# Reshaping a minibinder against a Balneolaceae peroxiredoxin

The target is a peroxiredoxin from Balneolaceae, possibly a single domain of it. All structures and binding effects here are model predictions, and experiments might show otherwise.

Target sequence: MALVALLGWSCSSDQPDQNRSGSQPTETAPRLDPYSAPLYPAQNKAEAKDFSVQLVDGETFKLSQQKGKVVLLNIWATWCAPCHEETPEFVDLYSEYRDQGLEILGVSIDEQGRSVVDPFLEKYDVNYPVVIDDGTIMDKYGPTMGIPTTYIIDKDGSLRYFAVGAVTTKELEPRIQELLKE

Starting minibinder: GEEEKKKVIKEFIKLLEKAAKKNSKYALMYENAKQLKKEGEIDISEIQRLKDLEKELKKVLAQ

The 63-residue binder meets the target mainly through helix 2. Its Y26, M29, A33 and L36, with F12 from helix 1, lie along the target's P143–M145 loop, and R49 from helix 3 hydrogen-bonds to that loop's backbone. Binder L28, N32, Q35, L36 and E39 cover a neighbouring surface that includes target Y40, Y141, Y151 and F162. Salt bridges join binder K25 and E41 to target D139 and R31, respectively.

Each variant is made from, and compared with, the best design so far, called the incumbent. Changes always name binder residues.

## Y26H

Y26, in helix 2, rests against target P143. With histidine there, the variant is a far poorer predicted binder and has no reliable pose. Proline stacks well on aromatic faces, and the smaller, more polar imidazole probably makes a worse partner.

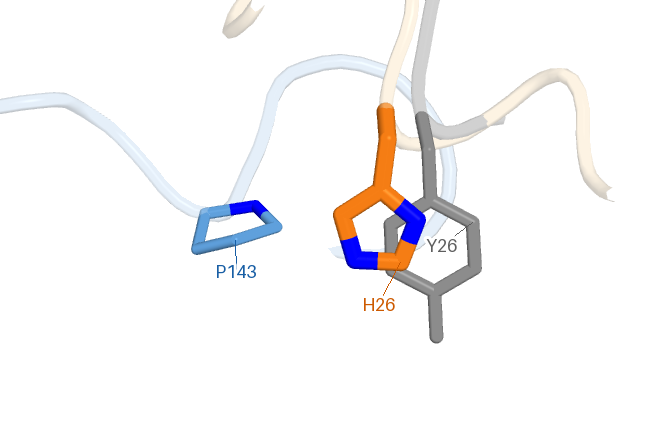
Y26H beside target P143, with the old side chain gray, the new one orange and target residues blue. The close-ups each come from a single predicted structure, whose polar contacts are dashed; the text follows the consensus of the predictions, so the two can differ.

## M29E

M29 lies across target P143, T144 and M145. The modelled interaction gets much weaker with glutamate, and no convincing placement emerges. Burying a charge against this largely nonpolar loop is likely costly.

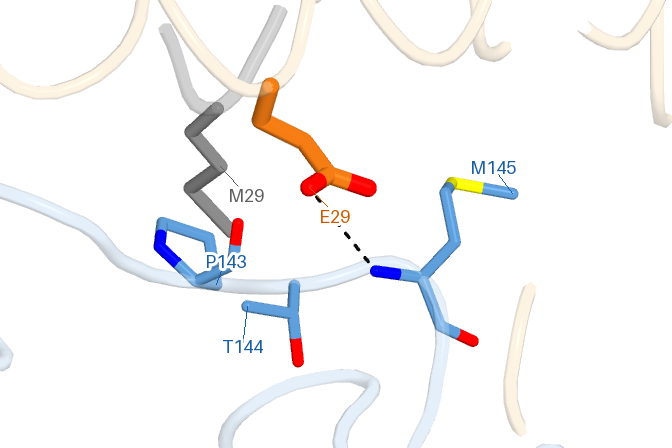
M29E with target P143, T144 and M145.

## E41P

E41, in the loop after helix 2, forms the salt bridge to target R31. Proline makes a better predicted binder and is carried forward.

The new residue only grazes R31, and the binder shifts. Binder Q35 and E39 reach target P41, while K25 trades its salt bridge for contact with target P143. Binder L28 leaves target L159, and A33 leaves target M145. Proline restricts the backbone, so it may hold the loop in a shape worth more than the lost charge pairs.

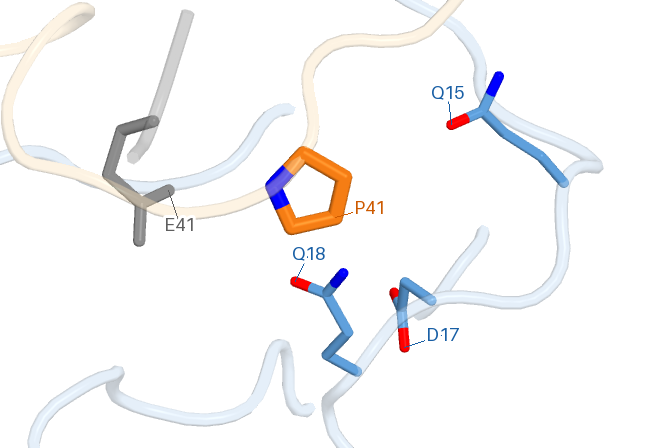
E41P with target Q15, D17 and Q18, the old binder laid onto the new pose.

## M29V and N32V

M29 covers the target's P143–M145 loop, while N32 hydrogen-bonds to target Y151 and touches F162. Two valines give a poorer predicted binder, in a different pose. V29 keeps the same loop partners, and V32 meets target M145 and F162 without the hydrogen bond. That missing bond could matter, as could valine's modest helix propensity, but the two changes are not separated here.

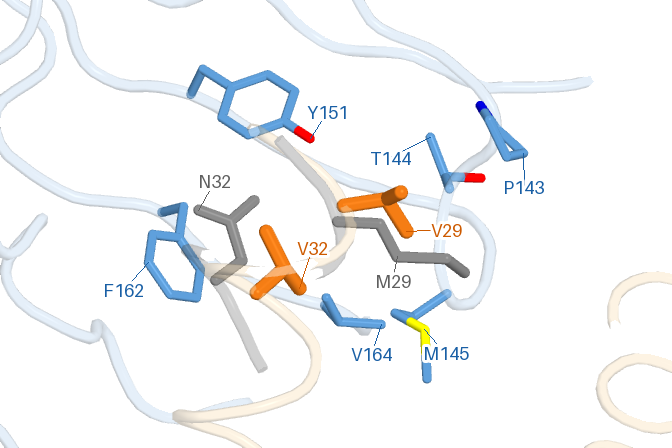
M29V and N32V with target P143–M145, Y151, F162 and V164.

## E46F

E46, in helix 3, only brushes target Y40. With phenylalanine the modelled interaction gets stronger, and this variant becomes the incumbent. F46 settles against target M145 and V164 as the pose adjusts, though binder Q35 loses contact with target P41. The ring probably helps by covering nonpolar surface that glutamate left unused.

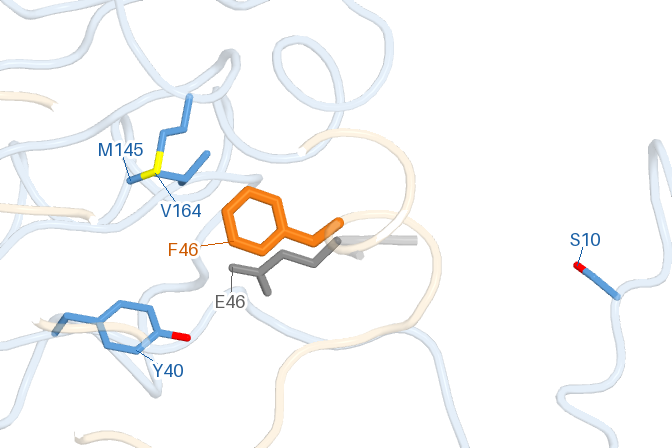
E46F with target S10, Y40, M145 and V164.

## L36I and D43E

L36, in helix 2, now touches target Y40 and M145, whereas D43, in the loop, has no consistent partner. The double change yields a better predicted binder, and both substitutions are kept.

In a shifted pose, I36 sits against target Y40 and F162, and the longer E43 reaches target P38. Binder P41 also meets P38, Q35 gains target A42, and A33 returns to target M145. A closer fit around the target's P38–A42 stretch is plausible, though neither change can claim the gain alone.

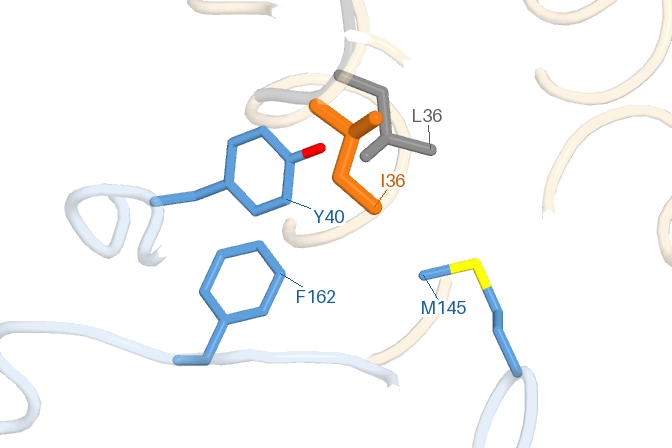
L36I with target Y40, M145 and F162.

## Q35H

Q35, in helix 2, hydrogen-bonds to the backbone of target P41 and contacts A42, Q43 and F162. The histidine variant is a much poorer predicted binder, with no dependable pose. A rigid ring probably cannot put its donor where the flexible glutamine puts its amide.

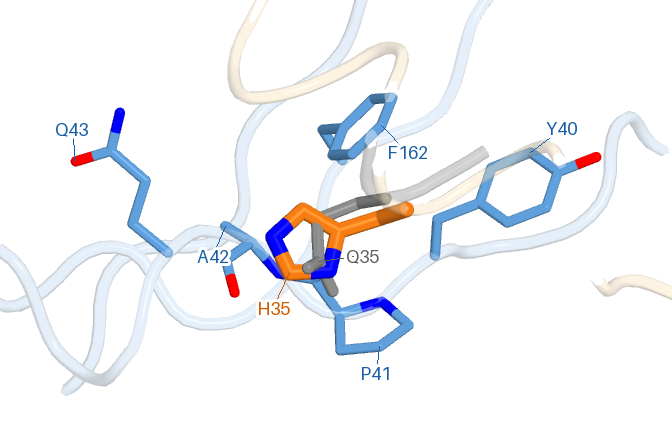
Q35H with target Y40–Q43 and F162.

## L28V and R49Y

L28, in helix 2, nestles against target Y141 and Y151, and R49 bonds to the backbone of target M145. Changing both makes the modelled interaction far weaker and leaves the pose uncertain. Valine shortens the reach toward the tyrosines, and tyrosine lacks arginine's long, flexible donor arm; either could be responsible.

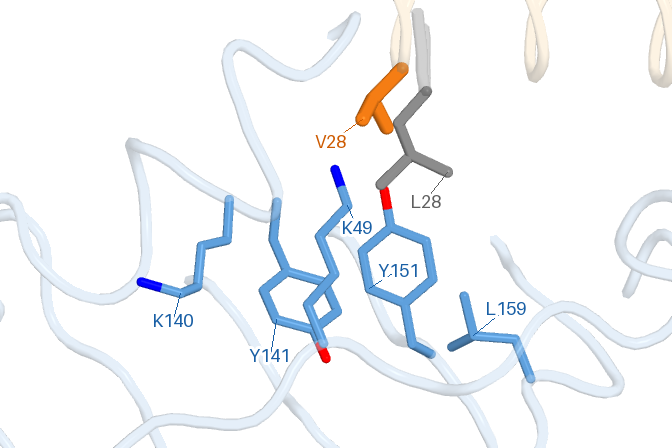
L28V with target K49, K140, Y141, Y151 and L159.

## L28F

Here the leucine against target Y141 and Y151 becomes phenylalanine. The result is a poorer predicted binder. F28 keeps both tyrosines and adds target L159, so the contacts alone do not explain the loss. The accompanying shift in pose suggests that the ring may be too bulky.

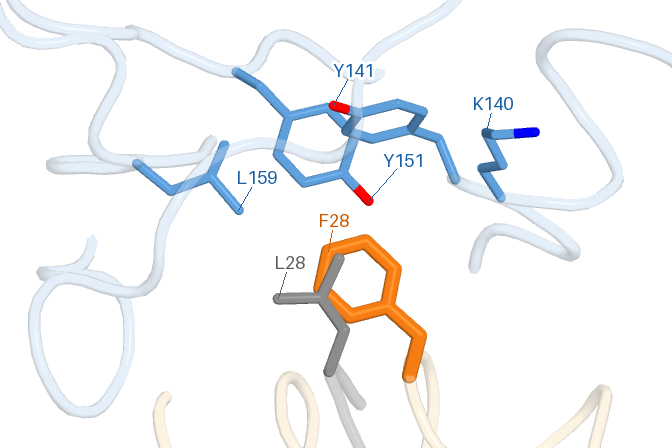
L28F with target K140, Y141, Y151 and L159.

## M29G and N32V

These changes replace the methionine on the target's P143–M145 loop and the asparagine bonded to target Y151. The modelled interaction weakens sharply.

G29 barely reaches target G142 and P143, and V32 touches Y151 and F162 without a hydrogen bond. The binder shifts, bringing its I9 and L16 onto the target loop and restoring K25's salt bridge, but losing contacts with target P38, P41 and A42. Glycine probably leaves a gap and loosens the helix, although the valine may account for much of the loss.

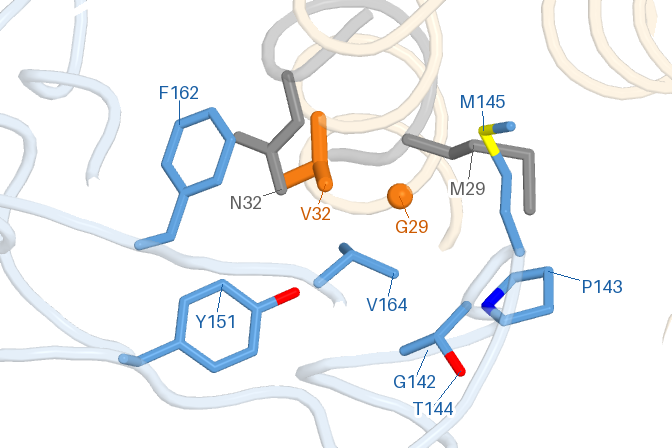
M29G and N32V with target G142–M145, Y151, F162 and V164.

## N32V

This time only N32, with its bond to target Y151 and contact with F162, is changed. The variant is a far poorer predicted binder. V32 lies against target M145 and F162. Binder E39 gains target Y40, but contacts with target P38 and A42 disappear. Nonpolar contact apparently cannot replace a hydrogen bond that may help align helix 2.

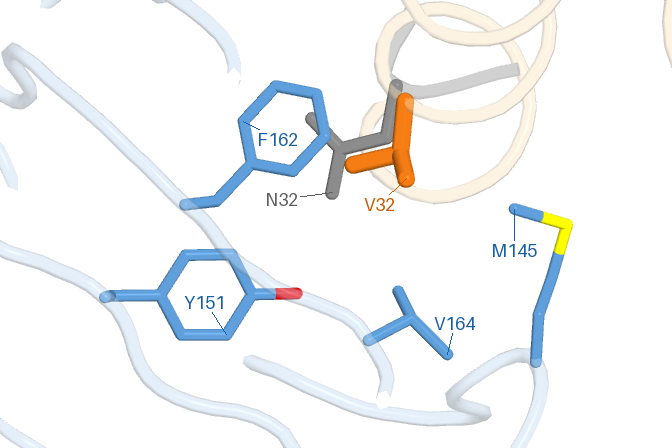
N32V with target M145, Y151, F162 and V164.

## E43D and F46Y

E43 touches target P38, and F46 rests on target M145. With aspartate and tyrosine, the modelled interaction gets weaker. D43 still reaches P38, but Y46 contacts target V164 instead of M145. As the pose shifts, binder I36 gains M145 and Q35 loses target A42. The added hydroxyl may suit this nonpolar patch poorly, though its effect is not isolated.

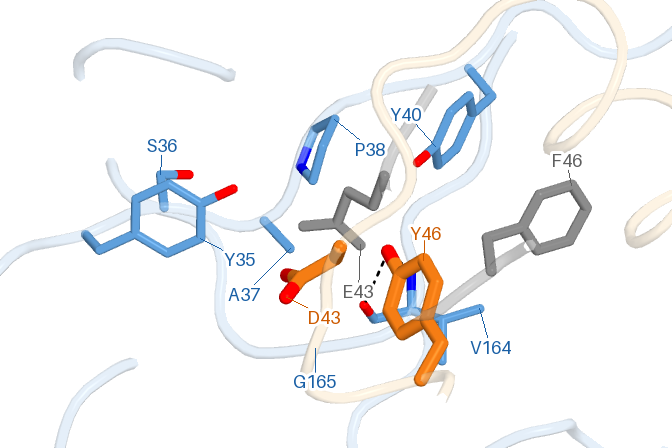
E43D and F46Y with target Y35–P38, Y40, V164 and G165.

## K25Y

K25, in helix 2, leans on target P143. Tyrosine produces a much poorer predicted binder that cannot be placed with confidence. Binder Y26 already touches this proline, and a second rigid ring may not fit where a slender lysine does.

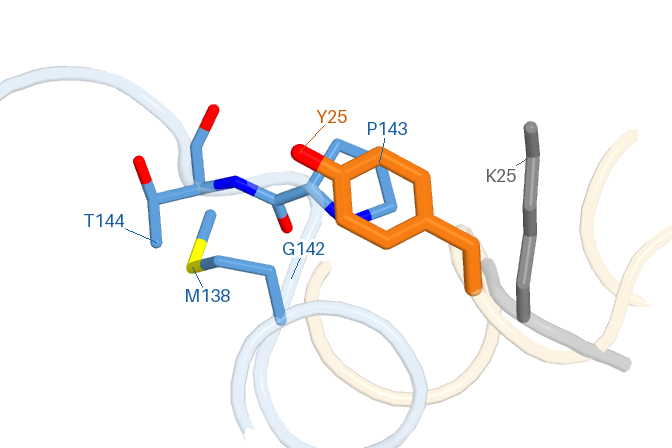
K25Y with target M138 and G142–T144, the variant laid onto the earlier design's pose.

## N32Y and R49E

N32 and R49 hydrogen-bond to target Y151 and the M145 backbone, respectively. Replacing both leaves a far weaker modelled interaction and no trustworthy pose. Tyrosine may crowd the asparagine's site, and glutamate cannot donate a bond as arginine does. Their separate costs are unknown.

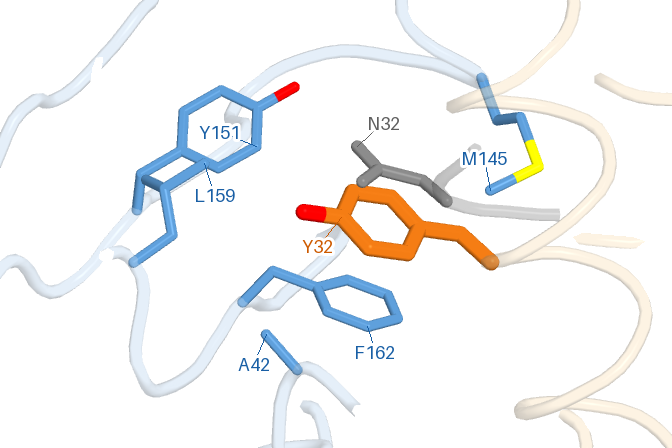
N32Y with target A42, M145, Y151, L159 and F162.

## I36A

I36 sits against target Y40 and F162. With alanine the design is a far poorer predicted binder, and its placement is unresolved. Alanine favors helices, so the likelier problem is that a methyl group cannot fill the space beside the two rings.

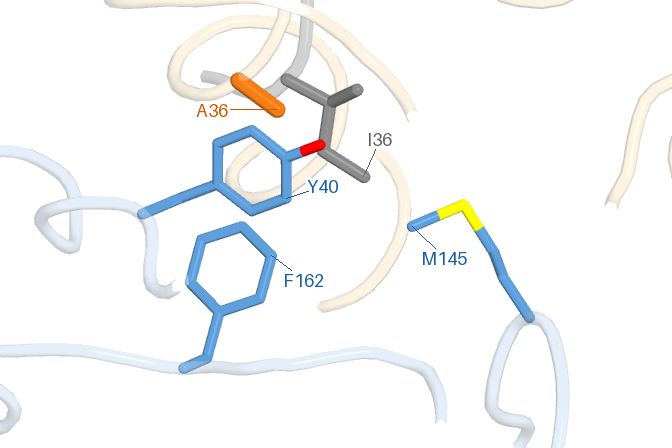
I36A with target Y40, M145 and F162, the variant laid onto the earlier design's pose.

## L28F and M29N

L28 contacts target Y141 and Y151, next to M29 on the target's P143–M145 loop. Together the changes greatly weaken the modelled interaction, and no clear pose remains. L28F alone cost less, which suggests that a short, polar asparagine at position 29 adds to the damage.

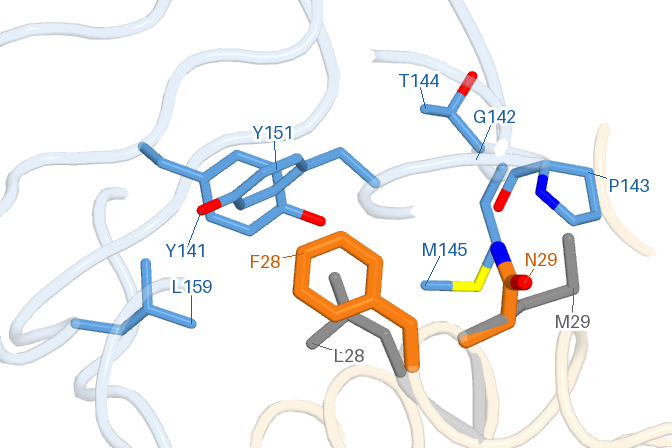
L28F and M29N with target Y141–M145, Y151 and L159, the variant laid onto the earlier design's pose.

## F12M and K25R

F12 touches target M145, and K25 touches target P143. This variant is a poorer predicted binder. M12 has no lasting target contact, and R25 only skims target M138, D139, G142 and P143. In helix 3, binder R49 gains a bond to the target's T144 backbone, and R49 and L50 settle on M145 as L53 leaves it. Looser packing at either changed position could explain the decline.

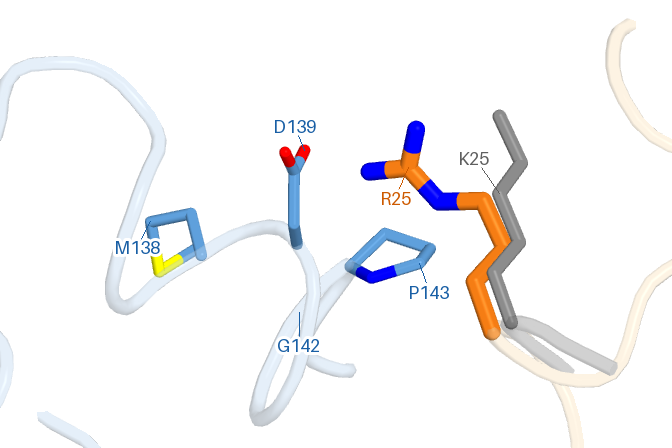
K25R with target M138, D139, G142 and P143.

## What this target wants from a binder

The best design carries L36I, E41P, D43E and E46F. It is a far better predicted binder than the start, with a confidently modelled interface.

Final sequence: GEEEKKKVIKEFIKLLEKAAKKNSKYALMYENAKQIKKEGPIEISFIQRLKDLEKELKKVLAQ

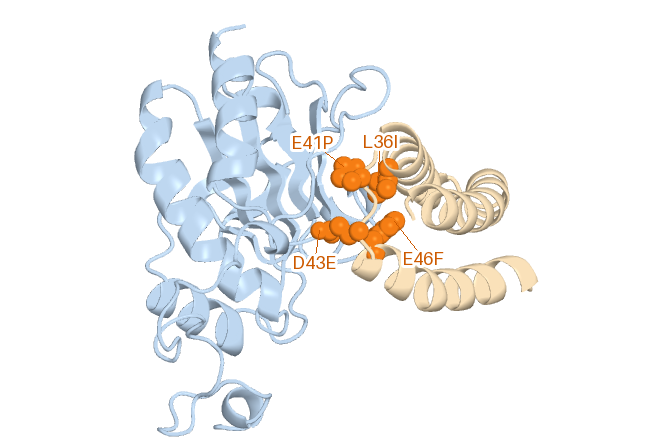
The final complex, with the target pale blue, the binder pale orange and the side chains that differ from the start as orange spheres.

The predictions favor nonpolar cover for the target's P143–M145 loop. Binder K25, Y26 and M29 meet P143, while F12, M29, A33, F46 and L53 surround M145. Tyrosine is preferred to histidine at binder position 26, a long nonpolar chain at 29, and phenylalanine to glutamate at 46. Against the target's aromatic residues, the favored side chains are medium-sized and aliphatic: binder L28 on Y141 and Y151, and I36 on Y40 and F162.

They also favor well-placed hydrogen bonds, from binder N32 to target Y151 and from Q35 to the target's P41 backbone. Binder R49 bonds to the target's M145 backbone, though it was never changed alone. In the binder's loop, P41 and E43 meet target P38, and the starting salt bridges appear dispensable.

The predictions argue against a charge at binder position 29, rings at 25, 28 or 35, valine in place of the amide at 32, and a side chain as small as alanine at 36.